Student: The target is UPF0342 protein GCM10010978_11060: MTNIQESAAQLEQAIRESEEFQNLKQAYELVMTNADAKAMFENFRRIQFELQEKQMQGLDITEEEVTRAREIVEQVQKHENITRLMEEEQRVNGVIQLISQVIMRPLDELYGNPDSM

The starting antibody Fv, with VH and VL each numbered sequentially, is: VH: EVQLVESGGGLVQPGGSLRLSCAASGFSIKFYKMNWVRQAPGKGLEWVGEIKSIILDDTTHYAESVKGRFTISRDDSKNSLYLQMNSLKTEDTAVYYCAREPDWFWLFNRGGNNDAPWGQGTTVTVSS VL: DIVMTQTPLSLSVTPGQPASISCKSSQSLDEGLGDFSMNWVLQKPGQSPQRLIYEALLRDSGVPDRFSGSGSGTDFTLKISRVEAEDVGVYYCMQTFEGTTFGQGTKLEIK

Predicted structure:
Amino acid sequence: MTNIQESAAQLEQAIRESEEFQNLKQAYELVMTNADAKAMFENFRRIQFELQEKQMQGLDITEEEVTRAREIVEQVQKHENITRLMEEEQRVNGVIQLISQVIMRPLDELYGNPDSM
Amino acid sequence: EVQLVESGGGLVQPGGSLRLSCAASGFSIKFYKMNWVRQAPGKGLEWVGEIKSIILDDTTHYAESVKGRFTISRDDSKNSLYLQMNSLKTEDTAVYYCAREPDWFWLFNRGGNNDAPWGQGTTVTVSS
Amino acid sequence: DIVMTQTPLSLSVTPGQPASISCKSSQSLDEGLGDFSMNWVLQKPGQSPQRLIYEALLRDSGVPDRFSGSGSGTDFTLKISRVEAEDVGVYYCMQTFEGTTFGQGTKLEIK
């Protein structure tokens, strides 16, 4: 195992042990063990994914699709366990994004900032 | 590429009206929260108002200093944001920027675009 | 309205030296599923504003790693580990938790 692979395994373990990830696991279980909450959350994610895919492809999003998205958003925002799960997901995403920025430093230093062109 | 371009600024007398435009390219404006922000000469940034995405509630909100006088609207077919300014006062003299923010719906999408672009600004001068 | 209070309002820094800017909100920005709560925005001379830091901590694409954000709740900090000439401009903290409000700005100059 290379020094890079060993460091990556240590980072994986640190993430697993983090308060952020442990809180995410607990919030996820609360949603996924309740059939109504699970169905609501999965429907929200499906709609989110479908609309994102259409926007990326330049396809039209219909008024019916917008109406359905508004309805599921309203339901999710009122659901305490789902909103908690989404908060914990955001915290873990922040951790992952911070790690990604650190990991990319050597390449950013070598090539400079490609977005500044 | 994502861009925002403001236009419609100019010289206007107190009590007059002016309409600013913000043309968006590289994204569909109706799916994002859009802001108007202004900067008076030699001063800091001041939020003017917002319009929320069509997915959330499509509502507008305004700073107290402009409420009742300014109206934000969106023309989805032209992919453009507008600021209608009525009853203009000398303190409304500023550079006006439009800016995109990620809306709540997109923030929790792991593949979503989190960019927050600003336009180059358009100057409004309210003077006798 | 959430009030954002920035200190200092002006900095004069020798190139290569660190800089630190503080921002305090009148109420906590960690609540609920709101929009991105805390951001740092830079306006370079003659340019439009650009976001540097979002979610208090995360650098936008293209922002040098000498910039870092920290803090939570009501107390936030932007640090520049080694100030360069291109860093001159006015730095604003900006909250988007409830509406949008800006700090007063901190003007950074090279000594």

Tutor: All structures and outcomes here are computed predictions, not measurements, and real binding may differ.

Student: What happens in the first trial, with VH p.Gly112Gln, VL p.Glu55His and VL p.Leu58Ser?

Tutor: The set is predicted to be neutral, so the starting design stays. VL Glu55's hydrogen bond to target Gln90 disappears, as does VL Leu58's packing against target Gln97 and Leu98. VH 112 contributes little either way. These contacts seem dispensable here.

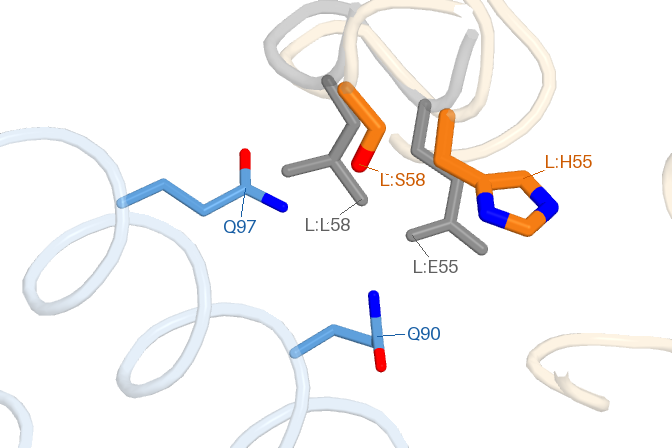
VL p.Leu58Ser and p.Glu55His, with old side chains gray, new ones orange, and target Gln90 and Gln97 blue. Here and below, any dashes link polar atoms that lie close in one sampled model; some don't hold up in repeat predictions, and the text doesn't count them.

Student: What about VH p.Trp104Tyr, VH p.Phe108Trp and VL p.Tyr54Thr?

Tutor: Together they are predicted to be strongly deleterious. VH Trp104 originally lies against target Phe44, Val73, Val76, Gln77 and Met86, and VH Phe108 against target Met86 and Gln90. The variant cannot be placed reliably, so a poorer fit to this largely hydrophobic surface is only a guess.

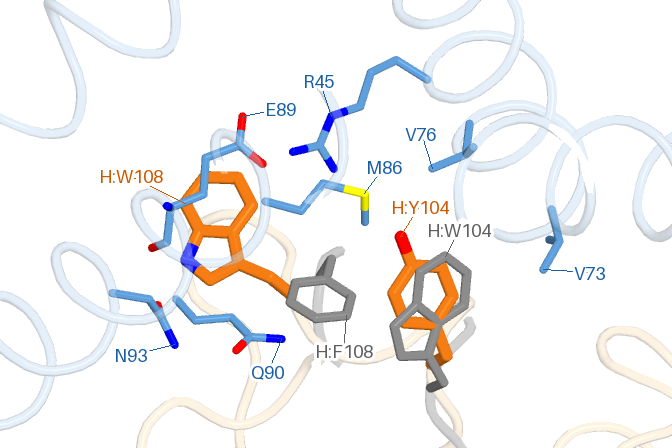
VH p.Trp104Tyr and p.Phe108Trp with target Val73, Met86 and Gln90.

Student: And VH p.Phe31Asn, p.Tyr32Gln and p.Ile55Trp?

Tutor: This trial is predicted to be deleterious. VH Trp55 reaches beyond target Ala69 to Leu51, Ile61 and Val66, but the small, polar VH Asn31 loses phenylalanine's packing against target Gln55 and Ile61. The added bulk may not compensate.

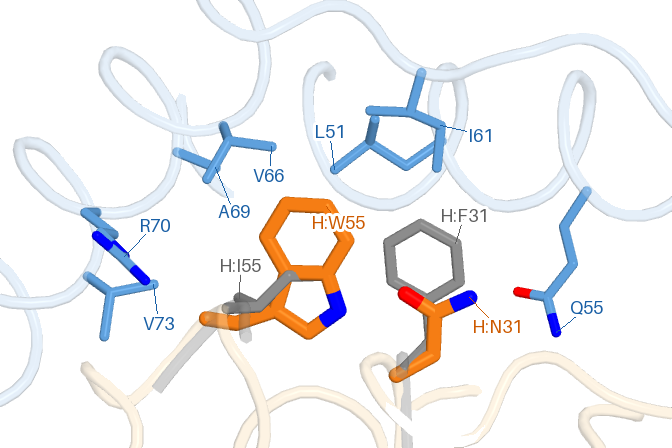
VH p.Ile55Trp and p.Phe31Asn with target Gln55, Ile61 and Ala69.

Student: How do VH p.Ile55Leu, VH p.Phe108Ile and VL p.Leu58Met fare?

Tutor: They are predicted to be deleterious. VH 55 moves from target Ala69 to Val66. VH 108 trades target Gln90 and a backbone hydrogen bond to Arg45 for Phe44 and Gln48, while VL 58 keeps its partners. All remain hydrophobic, suggesting that shape matters.

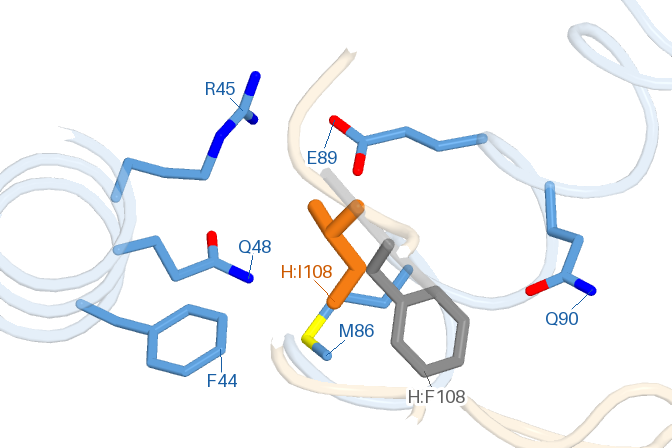
VH p.Phe108Ile with target Phe44, Gln48 and Met86.

Student: What follows from VH p.Phe31Leu, VH p.Leu56Met and VL p.Leu33Ile?

Tutor: The combination is predicted to be beneficial and becomes the best design so far. Flexible VH Met56 settles against target Val73, which leucine only grazes, and VL 33 moves from target Glu87 to Thr83 and Met86, plausibly better company for a hydrophobic residue. The pose shifts, and VH Ser28 and Tyr32 gain hydrogen bonds to target Gln55. No single substitution can take the credit.

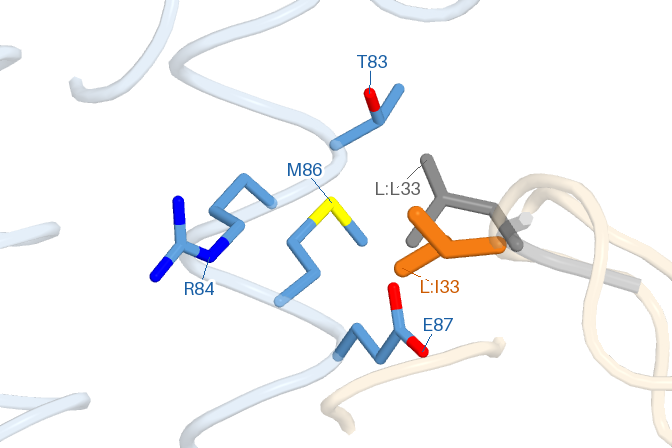
VL p.Leu33Ile with target Thr83, Met86 and Glu87.

Student: What about VH p.Leu31Trp, VL p.Ile33Thr and VL p.Arg59Tyr?

Tutor: The predicted effect is neutral, and they are not kept. VH Trp31 adds packing against target Ile61, whereas VL Thr33 loses isoleucine's hold on target Thr83 and Met86, so gain and loss may cancel. VL 59 retains a backbone hydrogen bond to target Gln97.

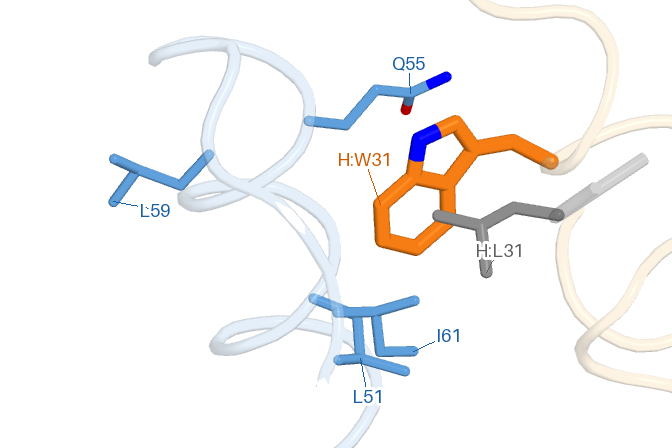
VH p.Leu31Trp with target Gln55 and Ile61.

Student: And VH p.Leu31Thr, VH p.Leu107Lys and VL p.Arg59Gln?

Tutor: That set is predicted to be deleterious. VH 31 and Tyr32 stop packing against target Gln55, and VL Gln59 keeps only its backbone hydrogen bond to target Gln97. VH Lys107 hardly engages. Looser packing around both target glutamines may be the cost.

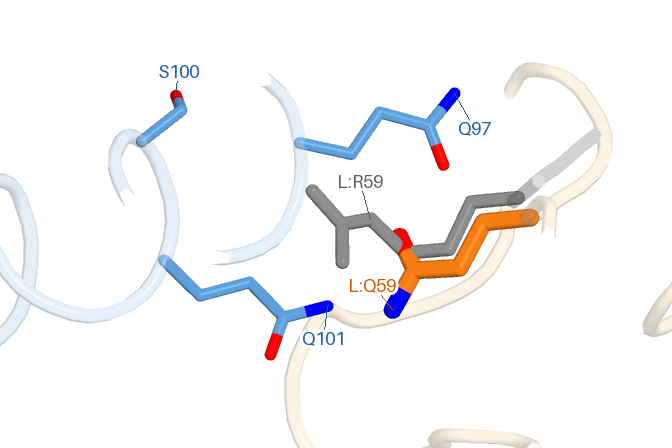
VL p.Arg59Gln with target Gln97 and Gln101.

Student: What do VH p.Ile55Val, VH p.Leu107Lys and VL p.Leu57Val do?

Tutor: They are predicted to be neutral and are left behind. VH Val55 still meets target Ala69, VH Lys107 makes a backbone hydrogen bond to target Gln48, and VL Val57 loosens contact with target Gly94. Lysine therefore seems tolerable, at least in this combination.

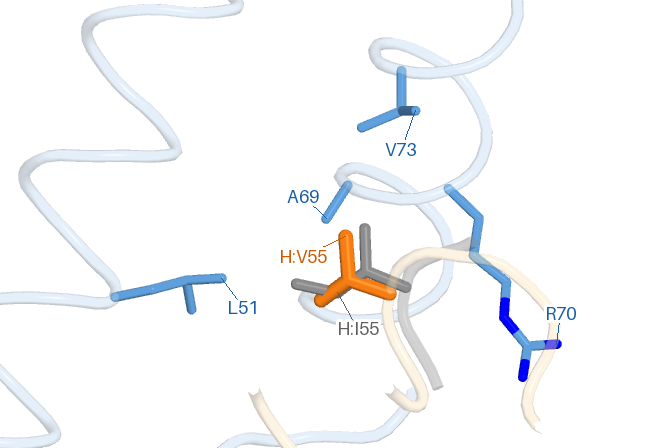
VH p.Ile55Val with target Ala69 and Val73.

Student: How about VH p.Ile55Asp, p.Trp104Thr and p.Asn109Thr?

Tutor: A strongly deleterious effect is predicted. VH Thr104 keeps target Val73 and Gln77 but loses Phe44, Val76 and Met86. The pose shifts, and VH 109 exchanges its hydrogen bond to target Gln52 for packing. A new salt bridge from VH Asp55 to target Arg70 apparently cannot offset the losses.

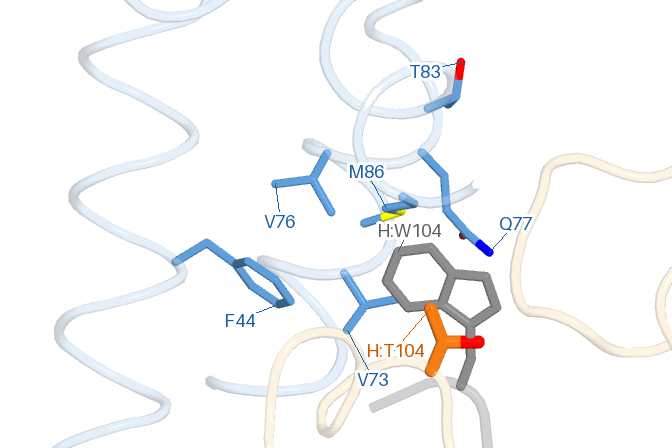
VH p.Trp104Thr with target Phe44, Val76 and Met86.

Student: What comes of VH p.Ile54Val, p.Leu107Val and p.Phe108Gly?

Tutor: These are predicted to be beneficial, and all carry forward. VH Gly108 gives up packing against target Met86, but VH Val107 takes it over and forms backbone hydrogen bonds to target Arg45 and Gln48. Glycine's flexibility may let the loop sit closer. VH Val54 preserves the contacts with target Val66 and Arg70.

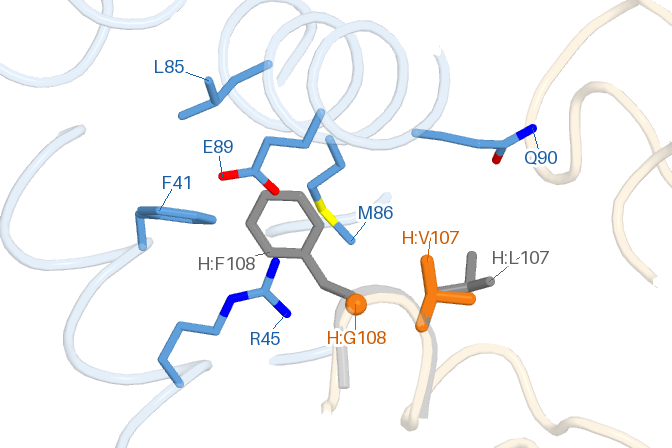
VH p.Leu107Val and p.Phe108Gly with target Arg45 and Met86.

Student: And VH p.Arg110Pro, VL p.Ile33Phe and VL p.Leu57Tyr?

Tutor: This trial is predicted to be beneficial, giving a new best design so far. The new residues only skim the target, and VL 33 loses its packing against target Gln77, so their own contacts do not explain it. However, VH Val107 now meets target Gln90, and VH Gly108's backbone hydrogen-bonds to target Gln90 and Asn93. Proline might favor that loop shape.

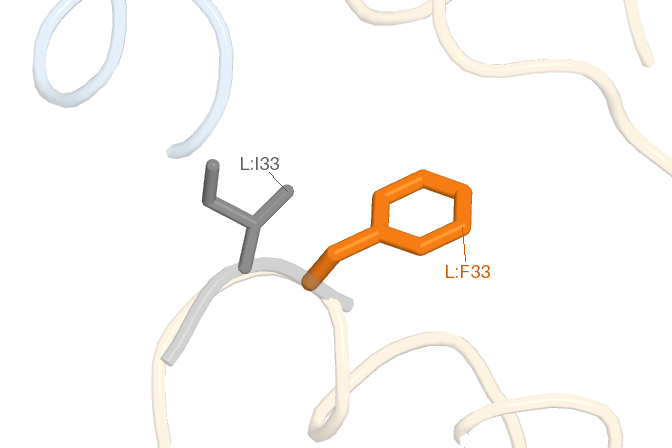
VL p.Ile33Phe, with no target residue near enough to draw.

Student: What about VH p.Lys30Ile, VH p.Val54Gln and VL p.Phe36His?

Tutor: They are predicted to be deleterious. VH 30 loses its hydrogen bond to target Ile61's backbone, which isoleucine's side chain cannot supply. Polar VH Gln54 leaves target Val66, and VL His36 loses phenylalanine's packing against target Glu87, Gln90 and Arg91. Any of these could matter.

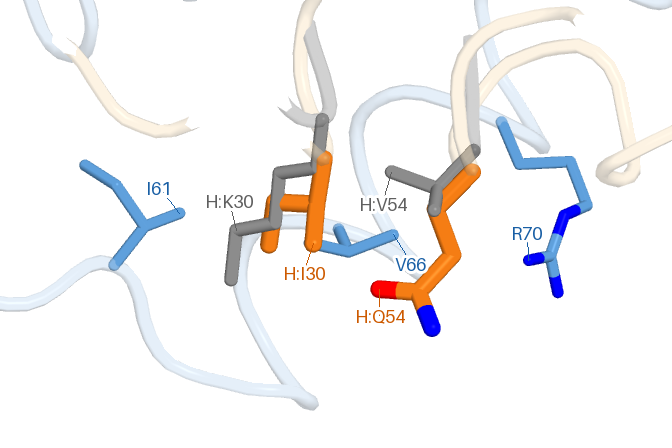
VH p.Val54Gln and p.Lys30Ile with target Ile61, Val66 and Arg70.

Student: How do VH p.Asp57Lys, p.Phe105Leu and p.Trp106Leu fare?

Tutor: The prediction is strongly deleterious. VH 105 stops packing against target Gln48, Leu51 and Val73, and VH 106 against target Gln48, Leu51 and Gln52. The pose shifts. Leucines probably cannot cover this helical surface as the rings do, and VH Lys57's new salt bridge to target Glu74 seems insufficient compensation.

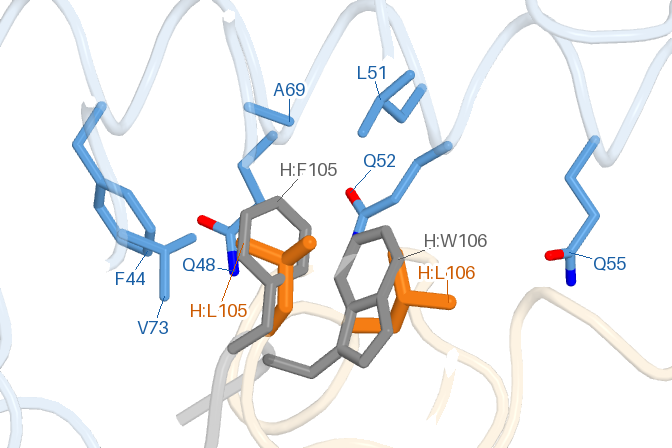
VH p.Phe105Leu and p.Trp106Leu with target Gln48, Leu51 and Gln52.

Student: And VH p.Val54Ala, VH p.Asp58Glu and VL p.Glu55Ser?

Tutor: This set is predicted to be deleterious. VH Glu58 gains a salt bridge to target Arg70, but VH Ala54 loses target Val66, and VL Ser55 loses the hydrogen bond to target Gln90. Alanine and serine may simply be too short.

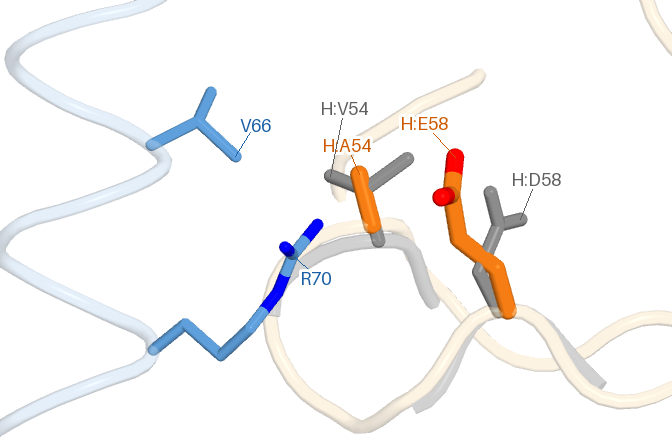
VH p.Val54Ala and p.Asp58Glu with target Val66 and Arg70.

Student: What happens with VH p.Val54Leu, p.Trp104Tyr and p.Phe105Leu?

Tutor: Together they are predicted to be strongly deleterious. VH Leu54 keeps valine's contacts, but VH Tyr104 loses target Phe44 and Met86, and VH Leu105 loses target Phe44 and Val73. Uncovering that hydrophobic patch is the likely cause.

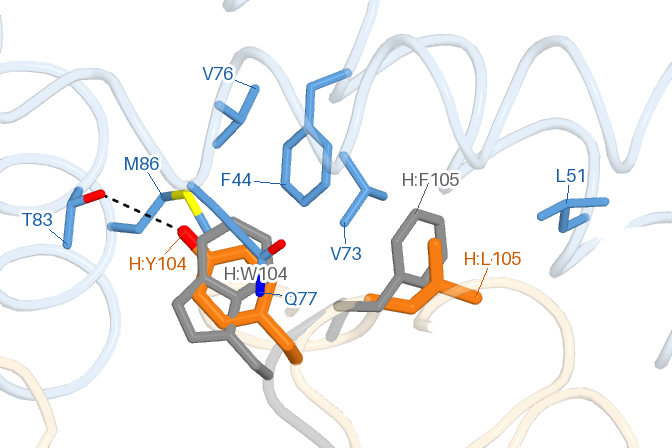
VH p.Trp104Tyr and p.Phe105Leu with target Phe44, Val73 and Met86.

Student: Which design is best overall?

Tutor: The one from the eleventh trial, predicted to be far better than the start. It carries VH p.Phe31Leu, p.Ile54Val, p.Leu56Met, p.Leu107Val, p.Phe108Gly and p.Arg110Pro, with VL p.Leu33Phe and p.Leu57Tyr: VH: EVQLVESGGGLVQPGGSLRLSCAASGFSIKLYKMNWVRQAPGKGLEWVGEIKSVIMDDTTHYAESVKGRFTISRDDSKNSLYLQMNSLKTEDTAVYYCAREPDWFWVGNPGGNNDAPWGQGTTVTVSS VL: DIVMTQTPLSLSVTPGQPASISCKSSQSLDEGFGDFSMNWVLQKPGQSPQRLIYEAYLRDSGVPDRFSGSGSGTDFTLKISRVEAEDVGVYYCMQTFEGTTFGQGTKLEIK

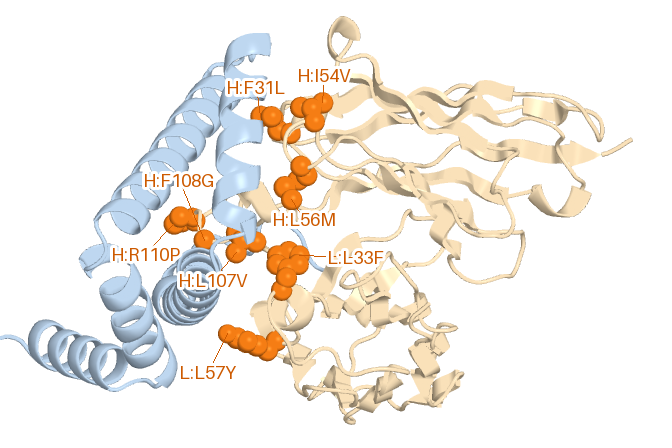
The final complex, with the target pale blue, the binder pale orange and changed side chains as orange spheres.

Student: What does this target want from a binder?

Tutor: The predictions favor an aromatic core of VH Trp104, Phe105 and Trp106 over target Phe44, Leu51, Val73 and Met86. Beside it they favor compact VH Val107 and Gly108, with the backbone reaching target Gln90 and Asn93, and hydrophobic VH 54 to 56 against target Val66, Ala69 and Val73. Around the rim, VH Leu31 and Tyr32 meet target Gln55, VH Lys30 hydrogen-bonds to target Ile61, and VL Phe36 covers target Gln90.

They disfavor shrinking the core aromatics, putting tiny or polar residues at VH 54 or small polar ones at VH 31, and trading packing for salt bridges. Because substitutions always come in groups, each preference remains an inference.